# Side-chain changes in a nanobody against an archaeal DUF59 protein

The target was a DUF59 domain-containing protein from Candidatus Woesearchaeota archaeon.

Target sequence: MISKKELIEIFEDVIDPEINIDIWTMGLIYDYKIEKDRVWIKMTFTTPTCPFGPELIEEIKSKVLNKGLEFCDIDITFEPPWKPSEDLKEMLGIVD

Starting nanobody sequence, numbered sequentially: EVQLVESGGGVVQPGGSLRLSCVASRIDFTLRAVAWYRQTPGNQRDWLATILRNGNTFYADSVKGRFTVSRDNAKNTVYLQMNSLRPEDTALYYCRDIHYDYWGQGTLVTVSS

Backbone model:
Amino acid sequence: MISKKELIEIFEDVIDPEINIDIWTMGLIYDYKIEKDRVWIKMTFTTPTCPFGPELIEEIKSKVLNKGLEFCDIDITFEPPWKPSEDLKEMLGIVD
Amino acid sequence: EVQLVESGGGVVQPGGSLRLSCVASRIDFTLRAVAWYRQTPGNQRDWLATILRNGNTFYADSVKGRFTVSRDNAKNTVYLQMNSLRPEDTALYYCRDIHYDYWGQGTLVTVSS
Repeated sequence: MISKKELIEIFEDVIDPEINIDIWTMGLIYDYKIEKDRVWIKMTFTTPTCPFGPELIEEIKSKVLNKGLEFCDIDITFEPPWKPSEDLKEMLGIVD
Repeated sequence: EVQLVESGGGVVQPGGSLRLSCVASRIDFTLRAVAWYRQTPGNQRDWLATILRNGNTFYADSVKGRFTVSRDNAKNTVYLQMNSLRPEDTALYYCRDIHYDYWGQGTLVTVSS
């Protein structure tokens, strides 16, 4: 069974290749549930057409399964639409 | 309960340098994504710099080239190196873990003749 700390560390190791910021800091993880032999993850991308989506999904699944779990289910949603946090806006220089 | 602790503030002449330190109040809490802010009386806190777990750094335009954020993982410490200090850098400086929203109490930097 994976811990919450271990799962968050996996998210911190998965990097968006366009901006070189991890998916946890970007706020792409909306929810997760940890069970005995499996993890369920609800996440998004910055746009519905993210070209790196499949690679990021496979990286997350691989890292979770390498912790000894039997199943990693990833549910992609765009509801609500992704919005950058104030911290991310500062780092990226986004001015509203 | 985790608090962050800043140190290294003091009085320095214009053009001088200081290095601030940020540590966690608990030895078992690992600093990951840490941001530095400063605040003058009656004003909002201004973001200065962030260092992420992967080592990437980000800077506000006002301090770019003068301030450097870094970390020493062996000491679980994040630093803010401040060079070429100006009177307008006088402020209370805070560090913050941006994921858990833990703050320090701040360390005072005064830049004056």

All structures and shifts in binding described here were computed, and none was checked by experiment.

## Trial 1: F29D

The binder's F29, in CDR1, had no stable contact with the target. The F29D variant was predicted to bind better and became the parent sequence. D29 made no stable contact either, but binder R32 no longer lay near the like-charged target K5, so the benefit may have been indirect.

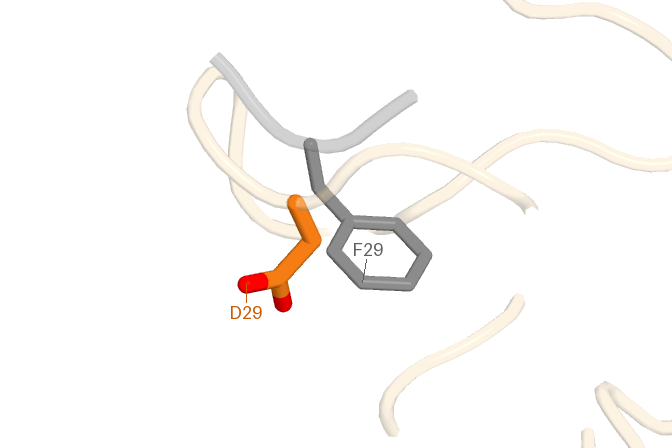
F29D, with no target residue near enough to draw; close-ups show old side chains in gray, new ones in orange and target residues in blue. Dashes in these pictures mark polar contacts in a single prediction; a bond that most other predictions lack is treated as absent in the text.

## Trial 2: H99R

In CDR3, H99 rested against target W24 and T25 and hydrogen-bonded to T25. H99R amounted to a large downgrade in predicted binding. Arginine touched W24 and bonded to its backbone but gave up T25, which probably cost more than it returned in this setting.

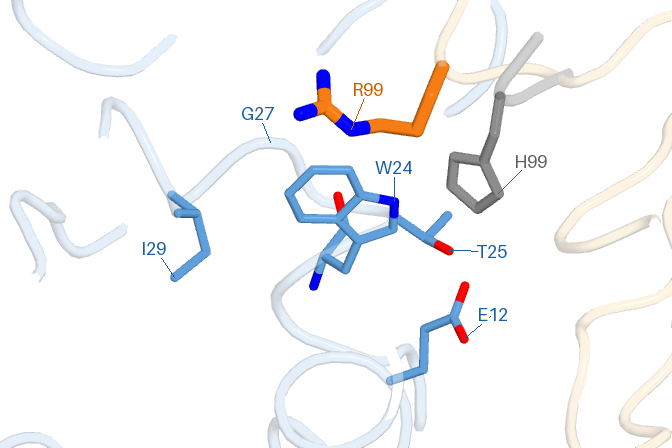
H99R beside target E12, W24, T25, G27 and I29.

## Trial 3: L52K

L52, in CDR2, lay against target I21. As a result of L52K, much predicted affinity was lost. The variant could not be placed reliably on the target, perhaps because a charged amine is costly to bury beside a hydrocarbon side chain.

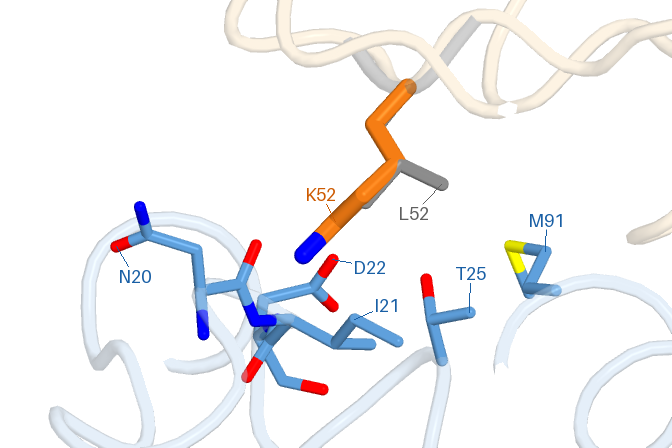
L52K, superimposed on the parent's pose, with target N20, I21, D22, T25 and M91.

## Trial 4: R32T and N56D

Binder R32 formed a salt bridge with target E12, and N56, in CDR2, hydrogen-bonded to the backbone of target N20. The R32T/N56D variant was predicted to bind worse. T32 held no lasting contact, D56 only grazed N20, and binder L52 left target I21. Either lost polar interaction could have been responsible.

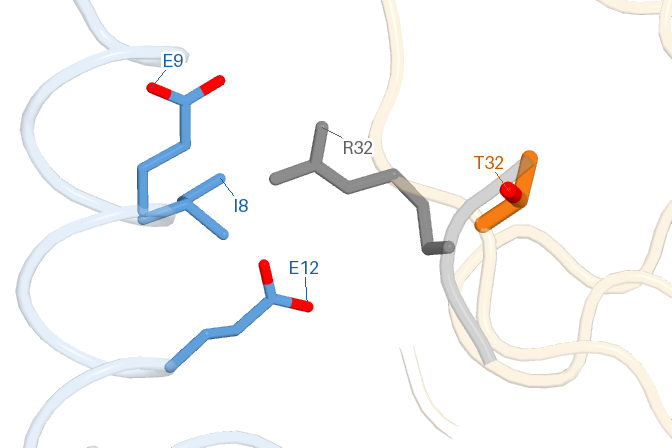
R32T near target I8, E9 and E12.

## Trial 5: R53G

R53, in CDR2, leaned on target E9 and formed salt bridges with E9 and E12. R53G was a downgrade to modelled binding. Glycine lost these contacts, and closer packing by binder R32 and L52 apparently did not make up for removing a positive charge from this acidic helix.

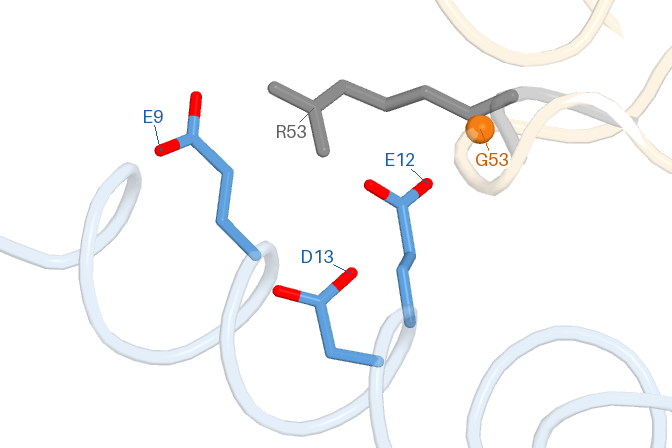
R53G facing target E9, E12 and D13.

## Trial 6: N54S

N54, also in CDR2, just brushed target I15. With N54S, predicted affinity was gained, and the change entered the parent sequence. Serine touched I15 just as lightly, so the contacts did not explain the gain.

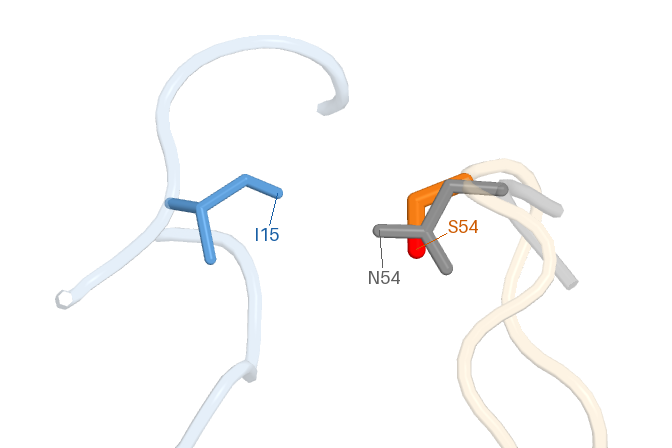
N54S next to target I15.

## Trial 7: T50I and N56V

In CDR2, T50 sat against target M91, while N56 bonded to the backbone of target N20. The T50I/N56V variant bound worse in the prediction. I50 kept the M91 contact, V56 scarcely reached N20, and binder R53 lost a salt bridge to target D13. Valine's side chain cannot hydrogen-bond, which offered a plausible cause, although neither change was tested alone.

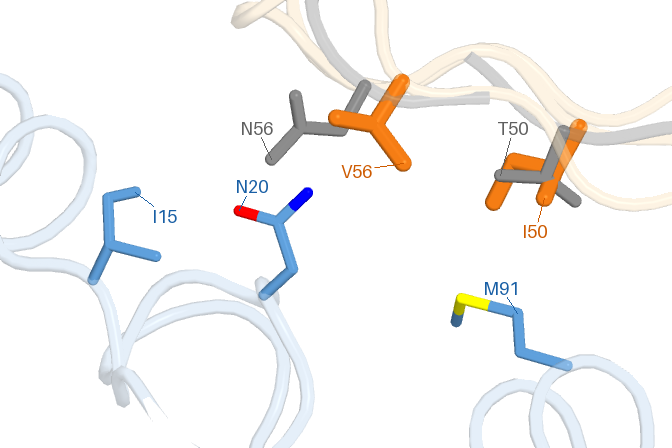
T50I and N56V with target I15, N20 and M91.

## Trial 8: R53L and F58Y

Binder R53 now formed salt bridges with target E9, E12 and D13, and F58, in CDR2, covered target I21 and M91. Together, R53L and F58Y were a severe downgrade to expected binding. No dependable model of the complex emerged. Losing the charge probably contributed, as with R53G, but the added hydroxyl may also have hurt.

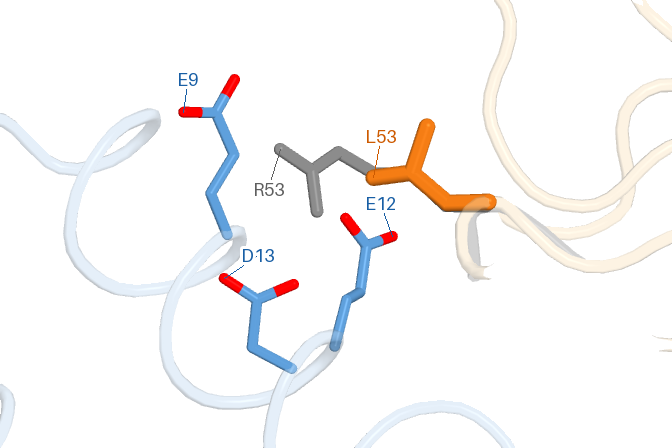
R53L, superimposed on the parent's pose, with target E9, E12 and D13.

## Trial 9: H99R

H99R was tried again, now alongside S54, with histidine still touching target W24 and bonded to T25. As a result, predicted affinity fell sharply. Arginine only skimmed both residues, apparently finding nothing to replace histidine's hold.

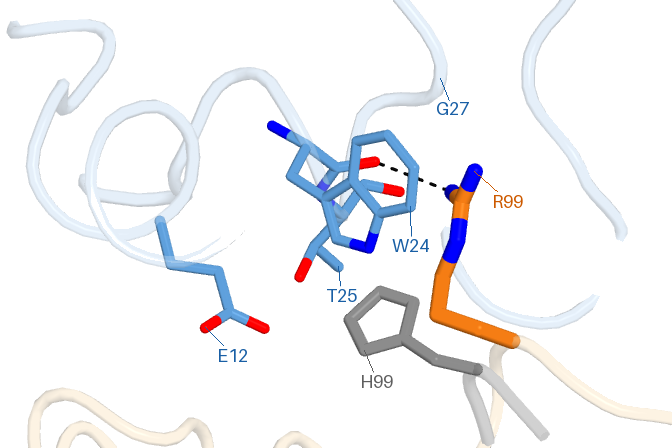
H99R among target E12, W24, T25 and G27.

## Trial 10: N56R

The binder's N56 hydrogen-bonded to the backbone of target N20. The N56R variant was predicted to bind worse. Arginine bonded to the backbones of target I19 and N20, but binder R53 lost its bridge to target D13, and binder H99 traded packing against target T25 for contact with E12. The longer side chain may have gained locally while unsettling the wider interface.

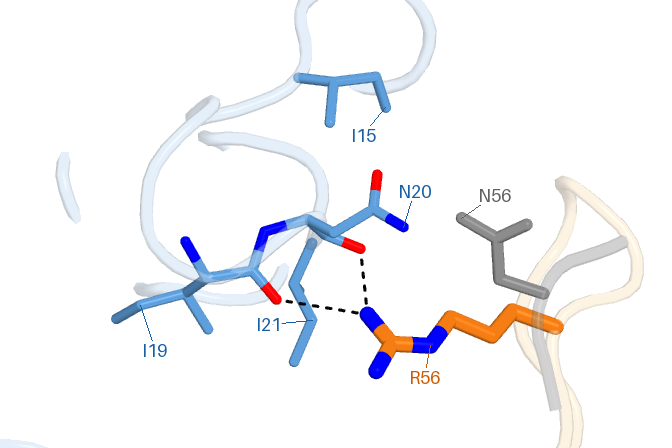
R56 and the original N56 of the N56R change, with target I15, I19, N20 and I21.

## Trial 11: R96K and H99R

In CDR3, R96 formed a salt bridge with target D87, and H99 held target W24 and T25. R96K with H99R was an upgrade to predicted binding, and both joined the parent sequence. K96 kept the bridge and packed against D87, while R99 bonded to the backbones of target W24 and I29 and lay along W24 and G27. Binder R32 also reached target I8, and binder I98 reached T25, although some CDR2 contacts lapsed.

Since H99R had fared badly without it, the smaller lysine may have let R99 settle against the target loop. R96K was never tried alone, so its independent effect remained unknown.

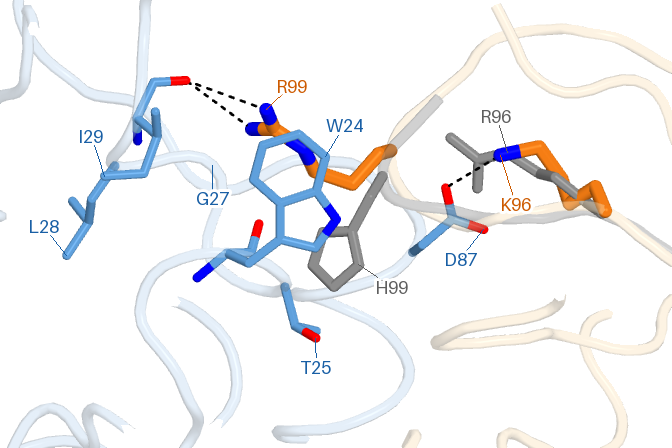
R96K and H99R, with the parent superimposed on the new pose, beside target W24, T25, G27, L28, I29 and D87.

## Trial 12: F58P and R99Y

Binder F58 touched target M91, and R99 bonded to the backbones of target W24 and I29. Following F58P and R99Y, much computed affinity was lost. P58 still met M91, while Y99 touched W24 and bonded to target E12 instead. The missing backbone bonds were a likely cause, though proline may also have strained the binder.

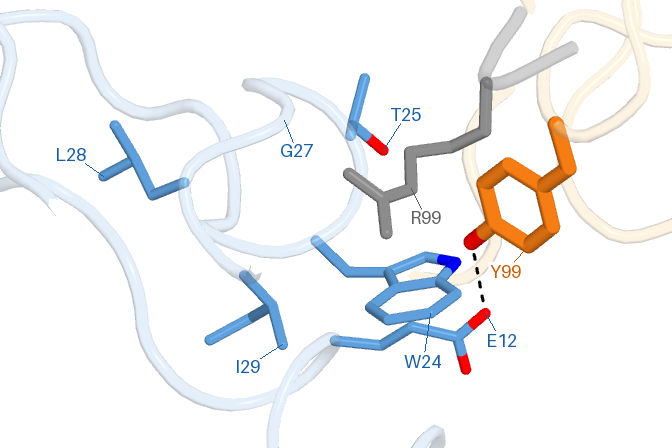
R99Y with target E12, W24, T25, G27, L28 and I29.

## Trial 13: T30D

T30, in CDR1, made only glancing contact with target K5. The T30D variant was predicted to bind about as well and was not retained. Aspartate formed a salt bridge with K5 but also approached target E9, so attraction and repulsion may have cancelled.

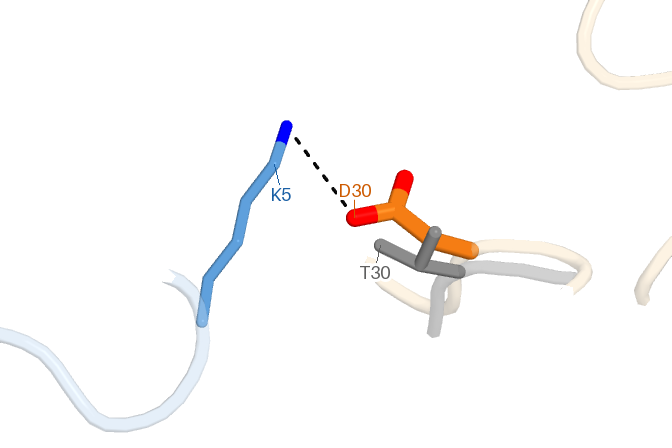
T30D beside target K5.

## Trial 14: R99W

Binder R99 lay along target W24 and G27, bonded to the W24 and I29 backbones. R99W represented a major downgrade in modelled binding. Tryptophan packed against W24 and T25 without those bonds, and the binder shifted on the target. A bulky ring seemed a poor substitute for arginine's long reach and hydrogen-bond donors.

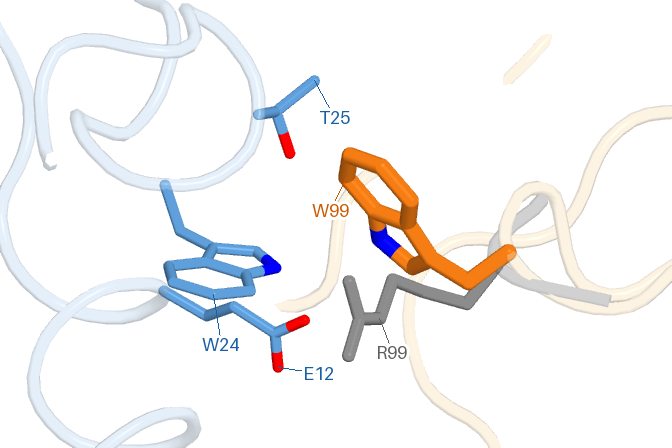
R99W, with the parent superimposed on the new pose, near target E12, W24 and T25.

## Trial 15: L52F

In this parent sequence, L52 rested against target M91. As a result of L52F, predicted affinity dropped steeply. Phenylalanine touched target I21 and T25 as well as M91, but binder R99 lost contact with target G27. Taken with L52K, this suggested that the site required a modest size as well as hydrophobicity.

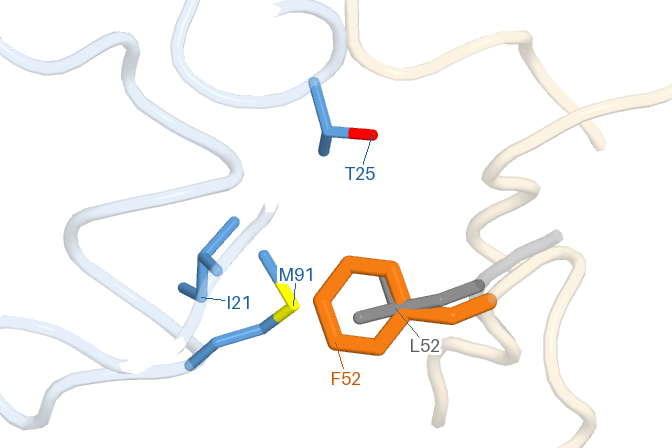
L52F among target I21, T25 and M91.

## Trial 16: T50V and I98R

Binder T50 touched target M91, and I98, in CDR3, lay between target T25 and D87. The T50V/I98R variant was expected to bind far worse. V50 stayed on M91, whereas R98 exchanged its packing for a salt bridge to D87. The binder shifted, and its R53 lost the bridge to target E9. Arginine may have been a poor fit here, although T50V could have shared responsibility.

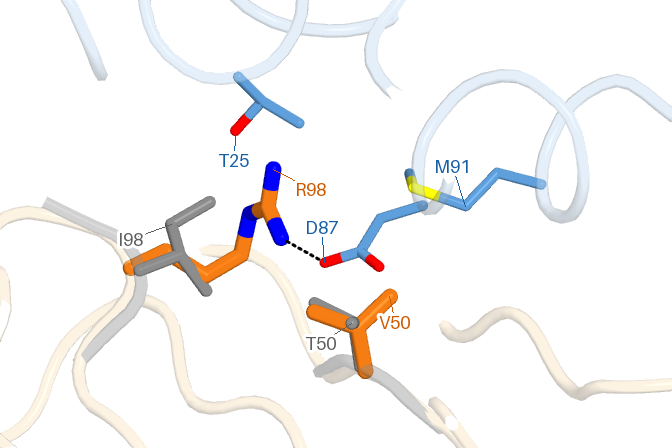
T50V and I98R, with the parent superimposed on the new pose, beside target T25, D87 and M91.

## Trial 17: R99Y

Here R99, bonded to the target's W24 and I29 backbones, was changed to tyrosine alone. R99Y was a large downgrade to predicted binding. Only packing against W24 remained, which suggested that losing arginine's bonds was damaging even without F58P.

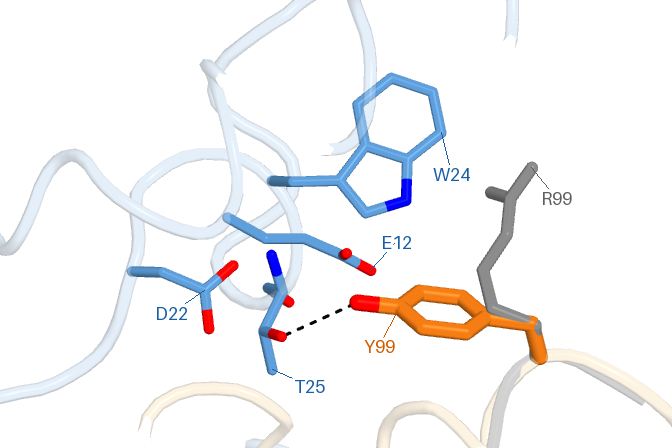
R99Y, with the parent superimposed on the new pose, near target E12, D22, W24 and T25.

## Trial 18: R99K

R99K preserved the charge of the binder residue that bonded to the target's W24 and I29 backbones. With this change, predicted affinity was lost, though less than with the aromatic replacements. Lysine merely touched W24. Charge probably helped, but the branched guanidinium group seemed necessary to span the backbone sites.

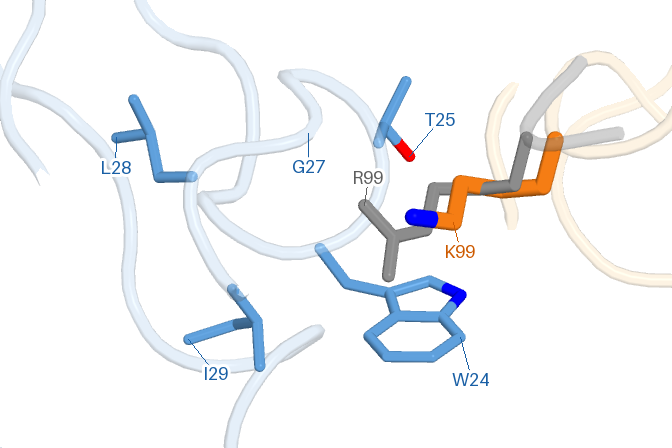
R99K with target W24, T25, G27, L28 and I29.

## Trial 19: R32K and T50I

Binder R32 lay against target I8 and formed a salt bridge with E12, while T50 touched target M91. The R32K/T50I variant was predicted to bind far worse. K32 kept the packing but lost the bridge. I50 stayed on M91, but the binder's framework W47 left M91 and hydrogen-bonded to target D87. Either disturbance might have accounted for the loss.

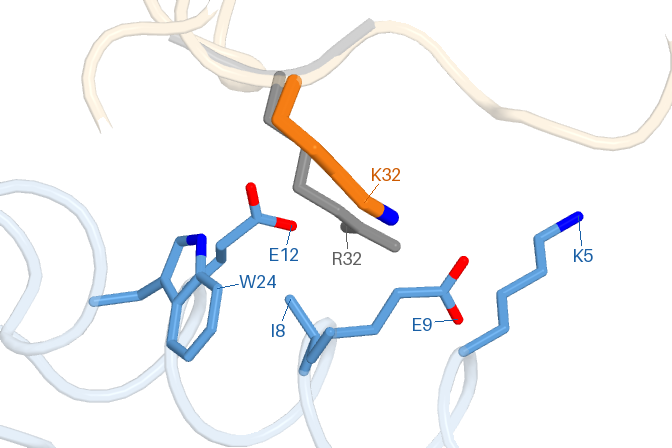
R32K near target K5, I8, E9, E12 and W24.

## What the target asked of a binder

The best design came from trial 11 and carried F29D, N54S, R96K and H99R. It was predicted to bind far better than the starting nanobody, with a confidently modelled interface.

Final sequence: EVQLVESGGGVVQPGGSLRLSCVASRIDDTLRAVAWYRQTPGNQRDWLATILRSGNTFYADSVKGRFTVSRDNAKNTVYLQMNSLRPEDTALYYCKDIRYDYWGQGTLVTVSS

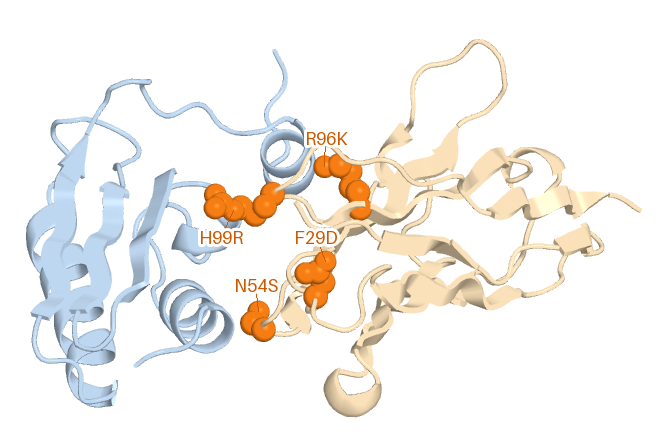
The final complex, with the target in pale blue, the binder in pale orange and the changed side chains as orange spheres.

The predictions favored arginines at binder positions 32 and 53, facing the acidic helix that bears target E9 and E12. Around target M91, they favored retaining binder W47, T50, L52 and F58, with a medium-sized hydrophobic residue at position 52. Target D87 was met by a hydrogen bond from binder Y37, a salt bridge from K96 and packing from I98. Arginine at binder position 99 suited the backbone of target W24 and I29, but only when accompanied by K96. At the margins of the binder, D29 and S54 were preferred, and N56 was best left unchanged.

The predictions argued against removing the charge at binder position 53, placing lysine or phenylalanine at 52, or replacing R99 with an aromatic residue or lysine. Changes at 32, 50, 58 and 98 also fared poorly, although only in pairs. Extra contacts and new salt bridges did not improve predicted binding when they displaced existing interactions or brought like charges together.